# An antibody Fv against a PadR-family transcriptional regulator

The binder covered a mostly helical surface of its target, a DNA-binding transcriptional regulator of the PadR family. Its heavy-chain loops lay along a central helix and the loop leading into it, reaching over to the N-terminal helix. Its light-chain loops met the same central helix, a neighbouring helix and a short strand.

Target sequence: MSSAKLLKGTLQTIILKLLEDQDRMYGYEITQRVRELSGGEFNLTEGALYPALHKLEAEGLLETSTELVDGRIRKYYSLSSQGKGEVKTKMNEAATFIEKLQLVLNLKPTVSCTH

Starting design: VH: EVQLVESGGGLVQPGGSLRLSCAASGFTVKEYYMNWVRQAPGKGLEWVGEIDQKIVGNTTHYAESVKGRFTISRDDSKNSLYLQMNSLKTEDTAVYYCARLWVDEILVFPGNDNSVPWGQGTTVTVSS VL: DIVMTQTPLSLSVTPGQPASISCKSSQSVLDDDGFTLLNWVLQKPGQSPQRLINEVSIRASGVPDRFSGSGSGTDFTLKISRVEAEDVGVYYCMQKLEDTTFGQGTKLEIK

Modelled complex:
């Protein structure tokens, strides 16, 4: 399973988490934040982003608003009330998956000792 | 490994109908935006239409030149894309490609997003 | 429809020399999400088209860094810093904001 395929499976969770940390974001901003957090390793594309945003909106987890920015309409996404509740669930699911994967691959959560 | 193969082209008279097929392997068609693009002899590329991913609602979009005459569909069980062409005109003569035009993968730099080829194309000739 | 206009329609370039292709759109291709939906595609002789540049400036996988894209608003440019024999083909810009449209194509030849 490639890194891109793993990220595609968790993209909705990533979007929800970003919107929990920052009150609202527009689509390009989301892609730039993912690139920034991954140290430039992951370039989220508009073609991957739009279906995830559409699904989250259709599930009632996102709200949208528009503003006029430099004479152009800009669409922002934010968490709905339901979305704010769902972020915790999605984060717990991701954490559980990572723990199970570490066990299957015989990996430790960290190798460094703080002492 | 990833492959798109178009078929169903041929010679047809003006006003006739033809159905093109695009068989995909190496990926699941319903998870991606899928497009038809055509190229008339000696001419440039012309977009024909698009079907959205299943998660987006399977909405179809068409170039004005084919709207009302052409219909895009997908058969998930056969992992295949179709183009139904009705009321064909001589200006519909072209090589027809199916393609993933959107970059719809999370890119892991470098080298992961551009491995999806266009198909080799199938030729439609509309002539009396 | 958004009209994409490429200039020049034909280029003949000595190997090792730079090349530049302009693409102008009839209106902005910036969408409501802040993406500039402008791509470049290359069709080599006898081949199907292939991705070259995505979202103005992002090179597709396997595309050498001698290719670069730039631009904003309605004006976009594809540059090749040093043309090589393998670069021969027809270059198309395309927009995806309103139902995909292609430019007319720019044929690059070596001479």
């Amino acid at each position: 399973m490639s890194s891109a395929k793993l990220l595609k499976g968790t993209l909705q969770t990533i979007i929800l988490k970003l919107l929990e940390d920052q009150d609202r974001m527009y689509g390009y901003e989301i892609t730039q934040r993912v690139r920034e957090l991954s140290g430039g390793e992951f370039n989220l594309t508009e073609g991957a982003l739009y279906p995830a945003l559409h699904k989250l909106e259709a599930e009632g987890l996102l709200e949208t608003s528009t503003e006029l920015v430099d004479g152009r309409i800009r669409k922002y996404y934010s968490l709905s009330s339901q979305g704010k509740g769902e972020v915790k669930t999605k984060m717990n699911e991701a954490a559980t998956f990572i723990e199970k994967l570490q066990l299957v691959l015989n990996l430790k959560p960290t190798v460094s000792c703080t002492h | 490994e990833v492959q798109l193969v178009e078929s169903g082209g041929g010679l047809v008279q003006p006003g006739g109908s033809l159905r093109l097929s695009c068989a995909a392997s190496g990926f699941t068609v319903k998870e991606y935006y899928m497009n038809w693009v055509r190229q008339a002899p000696g001419k440039g590329l012309e977009w024909v239409g698009e079907i959205d991913q299943k998660i987006v609602g399977n909405t179809t979009h068409y170039a004005e030149s084919v709207k009302g005459r052409f219909t895009i569909s997908r058969d998930d069980s056969k992992n295949s894309l179709y183009l139904q062409m009705n009321s064909l005109k001589t200006e519909d003569t072209a090589v027809y490609y199916c393609a993933r035009l959107w970059v719809d993968e999370i890119l892991v730099f470098p080298g992961n997003d551009n491995s999806v080829p266009w198909g080799q194309g199938t030729t439609v000739t509309v002539s009396s | 429809d958004i009209v994409m206009t490429q200039t020049p329609l034909s280029l003949s370039v000595t190997p090792g020399q730079p090349a530049s292709i302009s693409c102008k759109s009839s209106q902005s291709v910036l969408d409501d999400d802040g993406f500039t939906l402008l791509n470049w595609v290359l069709q080599k002789p006898g081949q199907s088209p292939q991705r070259l540049i995505n979202e103005v400036s992002i090179r597709a996988s396997g595309v050498p860094d001698r290719f670069s894209g730039s631009g904003s608003g309605t004006d976009f440019t594809l540059k090749i810093s040093r043309v090589e024999a393998e670069d021969v083909g027809v270059y198309y810009c395309m927009q995806k904001l309103e139902d995909t449209t292609f430019g007319q194509g720019t044929k690059l030849e070596i001479k």

The structures and outcomes here are all computed predictions, with no measured affinities behind them. Residues are numbered sequentially along each chain, not by an antibody scheme.

## Trial 1: light-chain F35Y

Light-chain F35Y was made in CDR-L1, and the predicted outcome was a large decline in binding. The phenylalanine had nestled among target G27, Y28, T31, E46, L49 and Y50, whereas the variant could not be placed reliably. Tyrosine adds only a hydroxyl, so this pocket probably lacked either room or a partner for it.

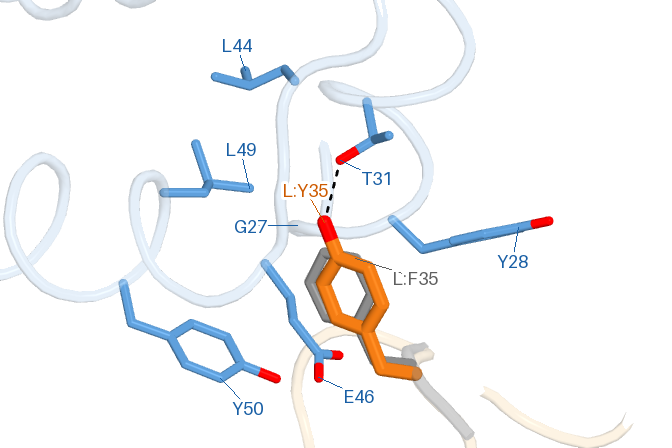
Light-chain F35Y among target Y28, T31, E46 and Y50, with the old side chain gray, the new one orange and target residues blue. These views use one predicted model apiece and draw its polar contacts as dashes; the text goes by what most predictions agree on, which may be fewer bonds.

## Trial 2: heavy-chain E105Q

Predicted binding, given heavy-chain E105Q, stayed about level, and the starting design was retained. Both residues made a backbone hydrogen bond from CDR-H3 to target T45, suggesting that the charge mattered little.

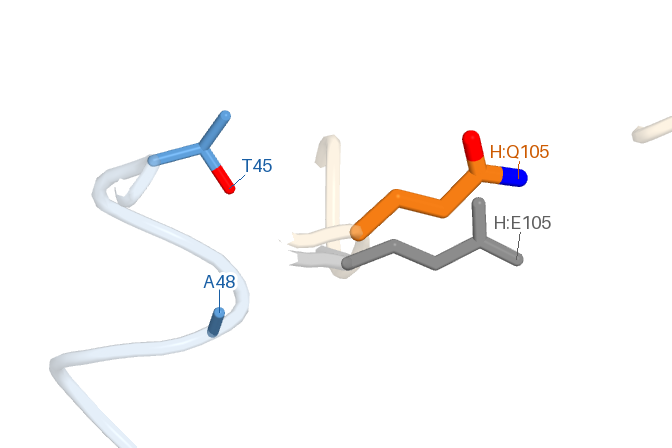
Heavy-chain E105Q beside target T45 and A48.

## Trial 3: heavy-chain Q53M

When heavy-chain Q53M was introduced, the modelled complex was tighter, and this became the best design so far. Both side chains rested on target P51 from CDR-H2, but methionine plausibly suited the nonpolar proline ring better than an amide did. The gain came although heavy-chain Y32 lost its hydrogen bond to target K8, heavy-chain V56 its contact with target H54, and light-chain K96 its salt bridge to target E46.

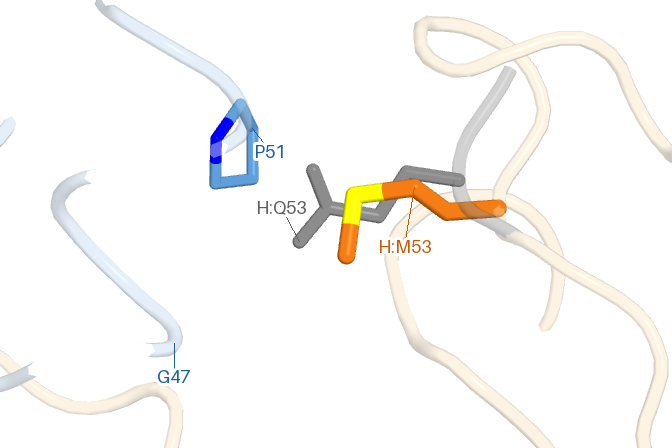
Heavy-chain Q53M beside target G47 and P51.

## Trial 4: light-chain D31F

The next mutation was light-chain D31F, and the computed result was a steep decline in binding. The CDR-L1 aspartate had hydrogen-bonded to target Y50; with phenylalanine, no dependable complex emerged. The ring could not replace that bond, and its bulk may also have crowded the tyrosine.

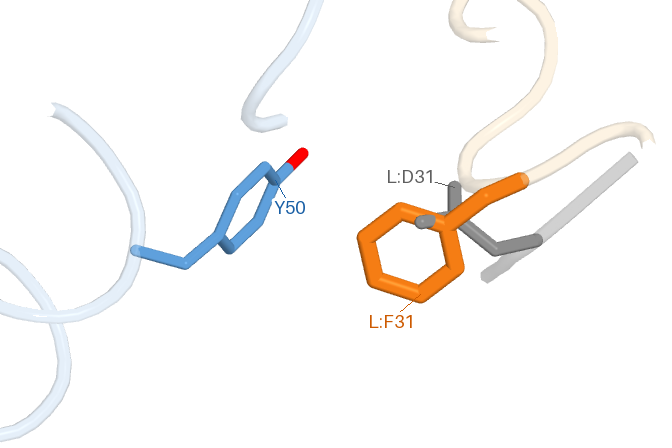
Light-chain D31F beside target Y50.

## Trial 5: heavy-chain D104F

With heavy-chain D104F, predicted binding dropped. The CDR-H3 aspartate had touched target G47, and phenylalanine reached K8 and A48 as well. Elsewhere, heavy-chain E31 gained a salt bridge to target K8, heavy-chain V56 regained target H54, and heavy-chain E105 paired its backbone with that of target T45. These added contacts did not explain the decline.

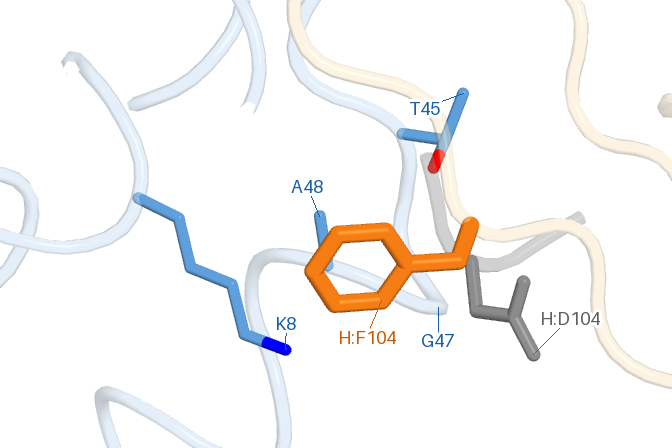
Heavy-chain D104F near target K8, T45, G47 and A48.

## Trial 6: light-chain F35D

When light-chain F35D went in, the complex was predicted to be far weaker. No trustworthy binding arrangement remained. Aspartate presumably left the phenylalanine's pocket underfilled while bringing a negative charge close to target E46. Together with the tyrosine result, this pointed to a snug site preferring a nonpolar ring.

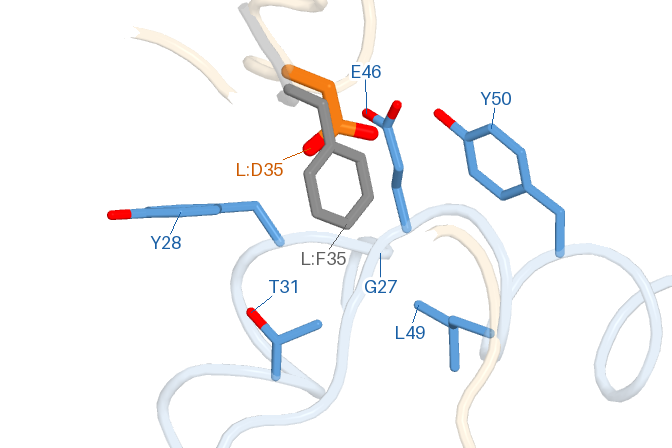
Light-chain F35D, overlaid on the earlier design's pose, among target Y28, E46, L49 and Y50.

## Trial 7: heavy-chain V103N

Heavy-chain V103N was made in CDR-H3, and predicted binding improved, so it was carried forward with heavy-chain Q53M. Asparagine kept valine's packing against target T45 and the backbone hydrogen bonds with T45 and G47, and added contact with E46. An amide probably suited this polar threonine and glutamate surface better than methyl groups did.

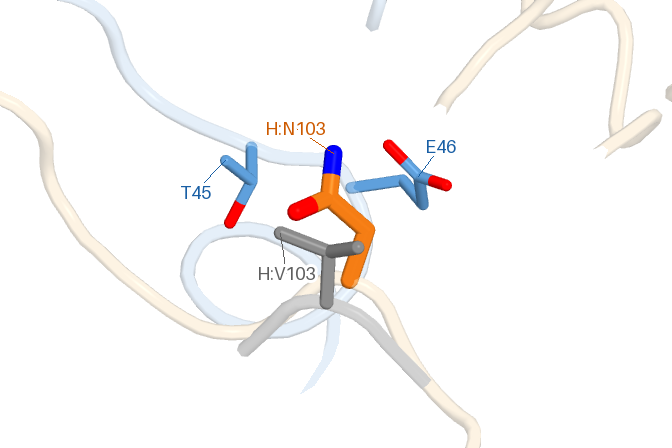
Heavy-chain V103N beside target T45 and E46.

## Trial 8: light-chain E98D

Computed binding, given light-chain E98D, held roughly steady, leaving the best design so far unchanged. Neither acid at this CDR-L3 position made lasting contact with the target.

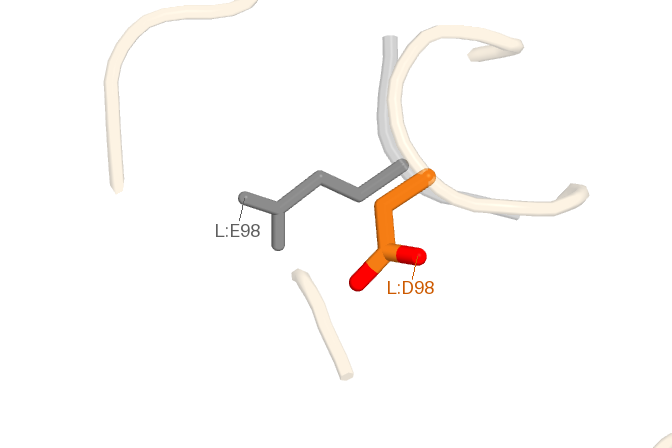
Light-chain E98D, with no target residue near enough to draw.

## Trial 9: light-chain I58N

When light-chain I58N was introduced, the modelled complex was about as tight as before, and the variant was set aside. Neither residue at this CDR-L2 position consistently touched the target, which may be why polarity made little difference.

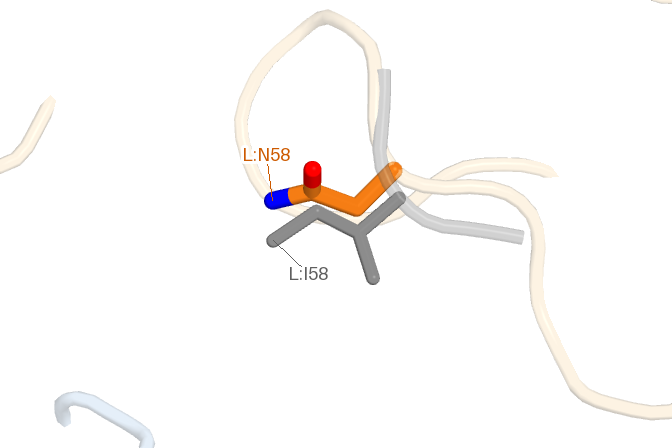
Light-chain I58N, with no target residue within drawing range.

## Trial 10: heavy-chain V56Y

Heavy-chain V56Y was made in CDR-H2, and the predicted outcome was a decline in binding. Valine lay against target H54 in the best design so far; tyrosine kept that contact and hydrogen-bonded to the backbone of target Y50. Meanwhile, heavy-chain I55 left target K55 for P51 and H54. That rearrangement may have cost more than the new bond returned.

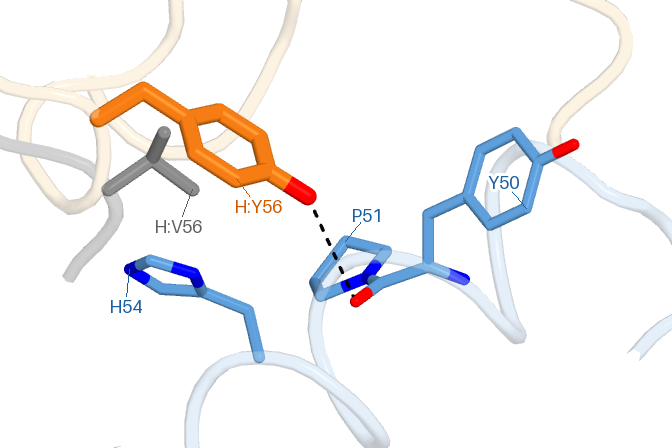
Heavy-chain V56Y near target Y50, P51 and H54.

## Trial 11: light-chain D33G + I58N + E98D

Given light-chain D33G + I58N + E98D, predicted binding rose, and all three mutations joined the best design so far. In CDR-L1, glycine kept the backbone hydrogen bonds with target G27 and Y28 but gave up aspartate's packing against G27, Y50 and Y77 and its hydrogen bond to Y77. Neighbouring light-chain D32 gained packing against target K75, while the other two mutated positions still had no persistent contact.

Those two mutations had been neutral singly, so one plausible reading was that glycine let the loop settle more comfortably. It was never tried alone, however, and the gain belonged to the combination.

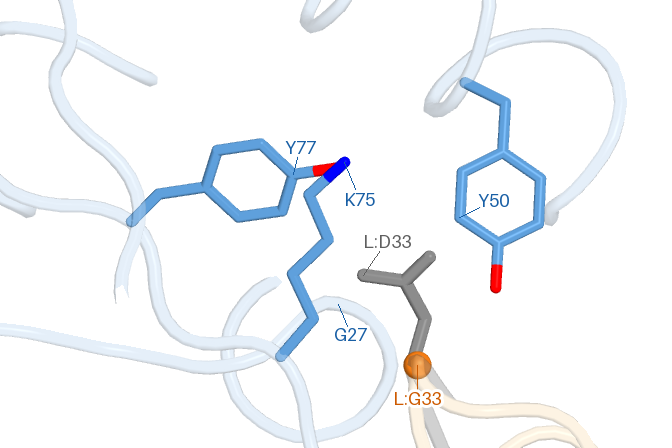
Light-chain D33G near target G27, Y50, K75 and Y77.

## Trial 12: heavy-chain M53W

With heavy-chain M53W in place, computed affinity was little different, and methionine stayed. Tryptophan also leaned on target P51. Heavy-chain Y33 gained contact with that proline, while heavy-chain I55 lost a backbone hydrogen bond to target H54. The site seemed to accept either hydrophobic residue without rewarding extra size.

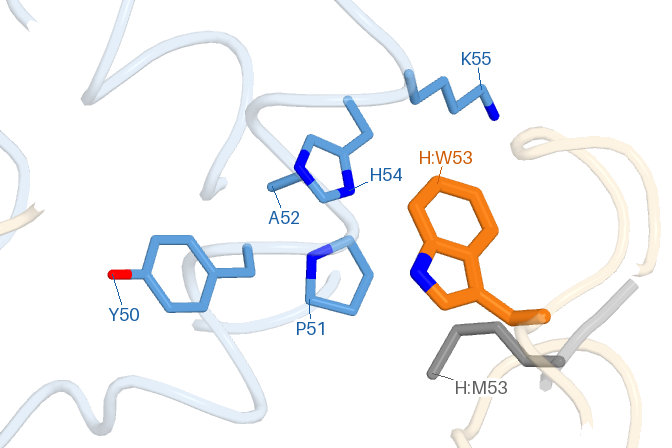
Heavy-chain M53W near target Y50, P51, H54 and K55.

## Trial 13: light-chain L30F

Light-chain L30F was made in CDR-L1, and predicted binding declined. Leucine had lain against target R72, and phenylalanine touched both R72 and R74. Aromatic rings can pair well with arginine, so the contacts offered no clear reason for the loss.

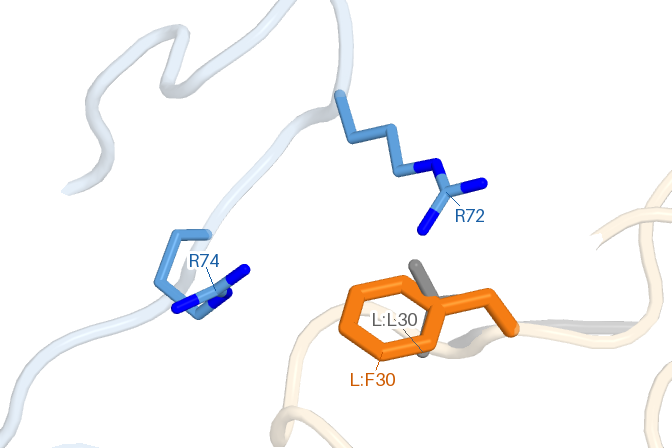
Light-chain L30F beside target R72 and R74.

## Trial 14: heavy-chain L107Y + F109G + light-chain F35Y

Given heavy-chain L107Y + F109G + light-chain F35Y, predicted binding fell sharply, and the binder could not be positioned with confidence. Beforehand, heavy-chain L107 had rested on target F42, heavy-chain F109 had covered target S3 and A4, and light-chain F35 had filled its pocket. Light-chain F35Y alone had been very damaging and may have sufficed here, so the heavy-chain mutations could not be judged separately.

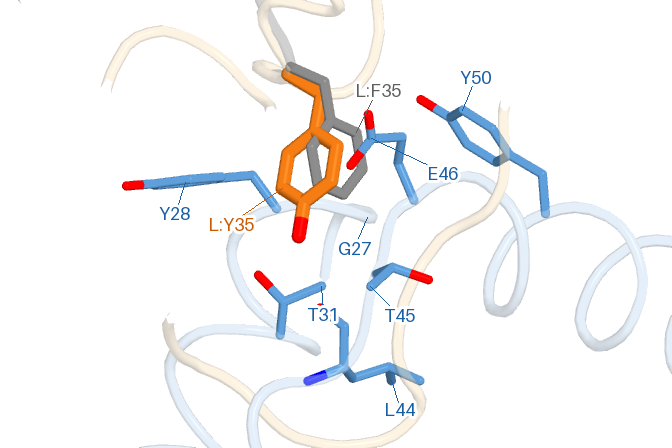
Light-chain F35Y, overlaid on the earlier design's pose, among target Y28, T31, E46 and Y50.

## The best design and what the target wants

The best design overall came from trial 11 and carried heavy-chain Q53M + V103N and light-chain D33G + I58N + E98D. It was predicted to bind far better than the start, with a confidently modelled interface.

Final design: VH: EVQLVESGGGLVQPGGSLRLSCAASGFTVKEYYMNWVRQAPGKGLEWVGEIDMKIVGNTTHYAESVKGRFTISRDDSKNSLYLQMNSLKTEDTAVYYCARLWNDEILVFPGNDNSVPWGQGTTVTVSS VL: DIVMTQTPLSLSVTPGQPASISCKSSQSVLDDGGFTLLNWVLQKPGQSPQRLINEVSNRASGVPDRFSGSGSGTDFTLKISRVEAEDVGVYYCMQKLDDTTFGQGTKLEIK

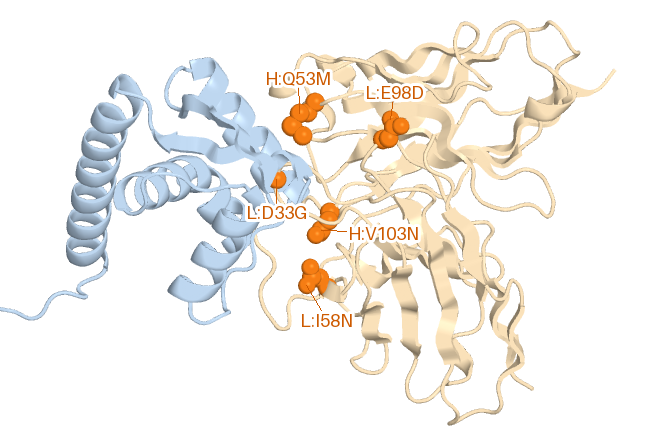
The whole final complex, with the target pale blue, the binder pale orange and side chains that differ from the start as orange spheres.

On the light-chain side, the predictions favored phenylalanine at 35, in the pocket between target Y28 and Y50, and aspartate at 31 to hydrogen-bond with target Y50. They also favored glycine at light-chain 33, at least alongside its two companion mutations, with the backbone bonds to target G27 and Y28 preserved.

On the heavy-chain side, they favored a hydrophobic residue at 53 over target P51, with methionine sufficient. Heavy-chain 103 and 105 held the target's T45 to G47 stretch through backbone hydrogen bonds. Asparagine was preferred to valine at 103, where it also hydrogen-bonded to target E46 in the final model, while glutamate or glutamine served at 105.

Above all, the predictions argued against a hydroxyl or a negative charge at light-chain 35 and against phenylalanine at light-chain 31. They also disfavored the aromatic replacements at light-chain 30 and heavy-chain 56 and 104, each of which added contacts yet weakened predicted binding.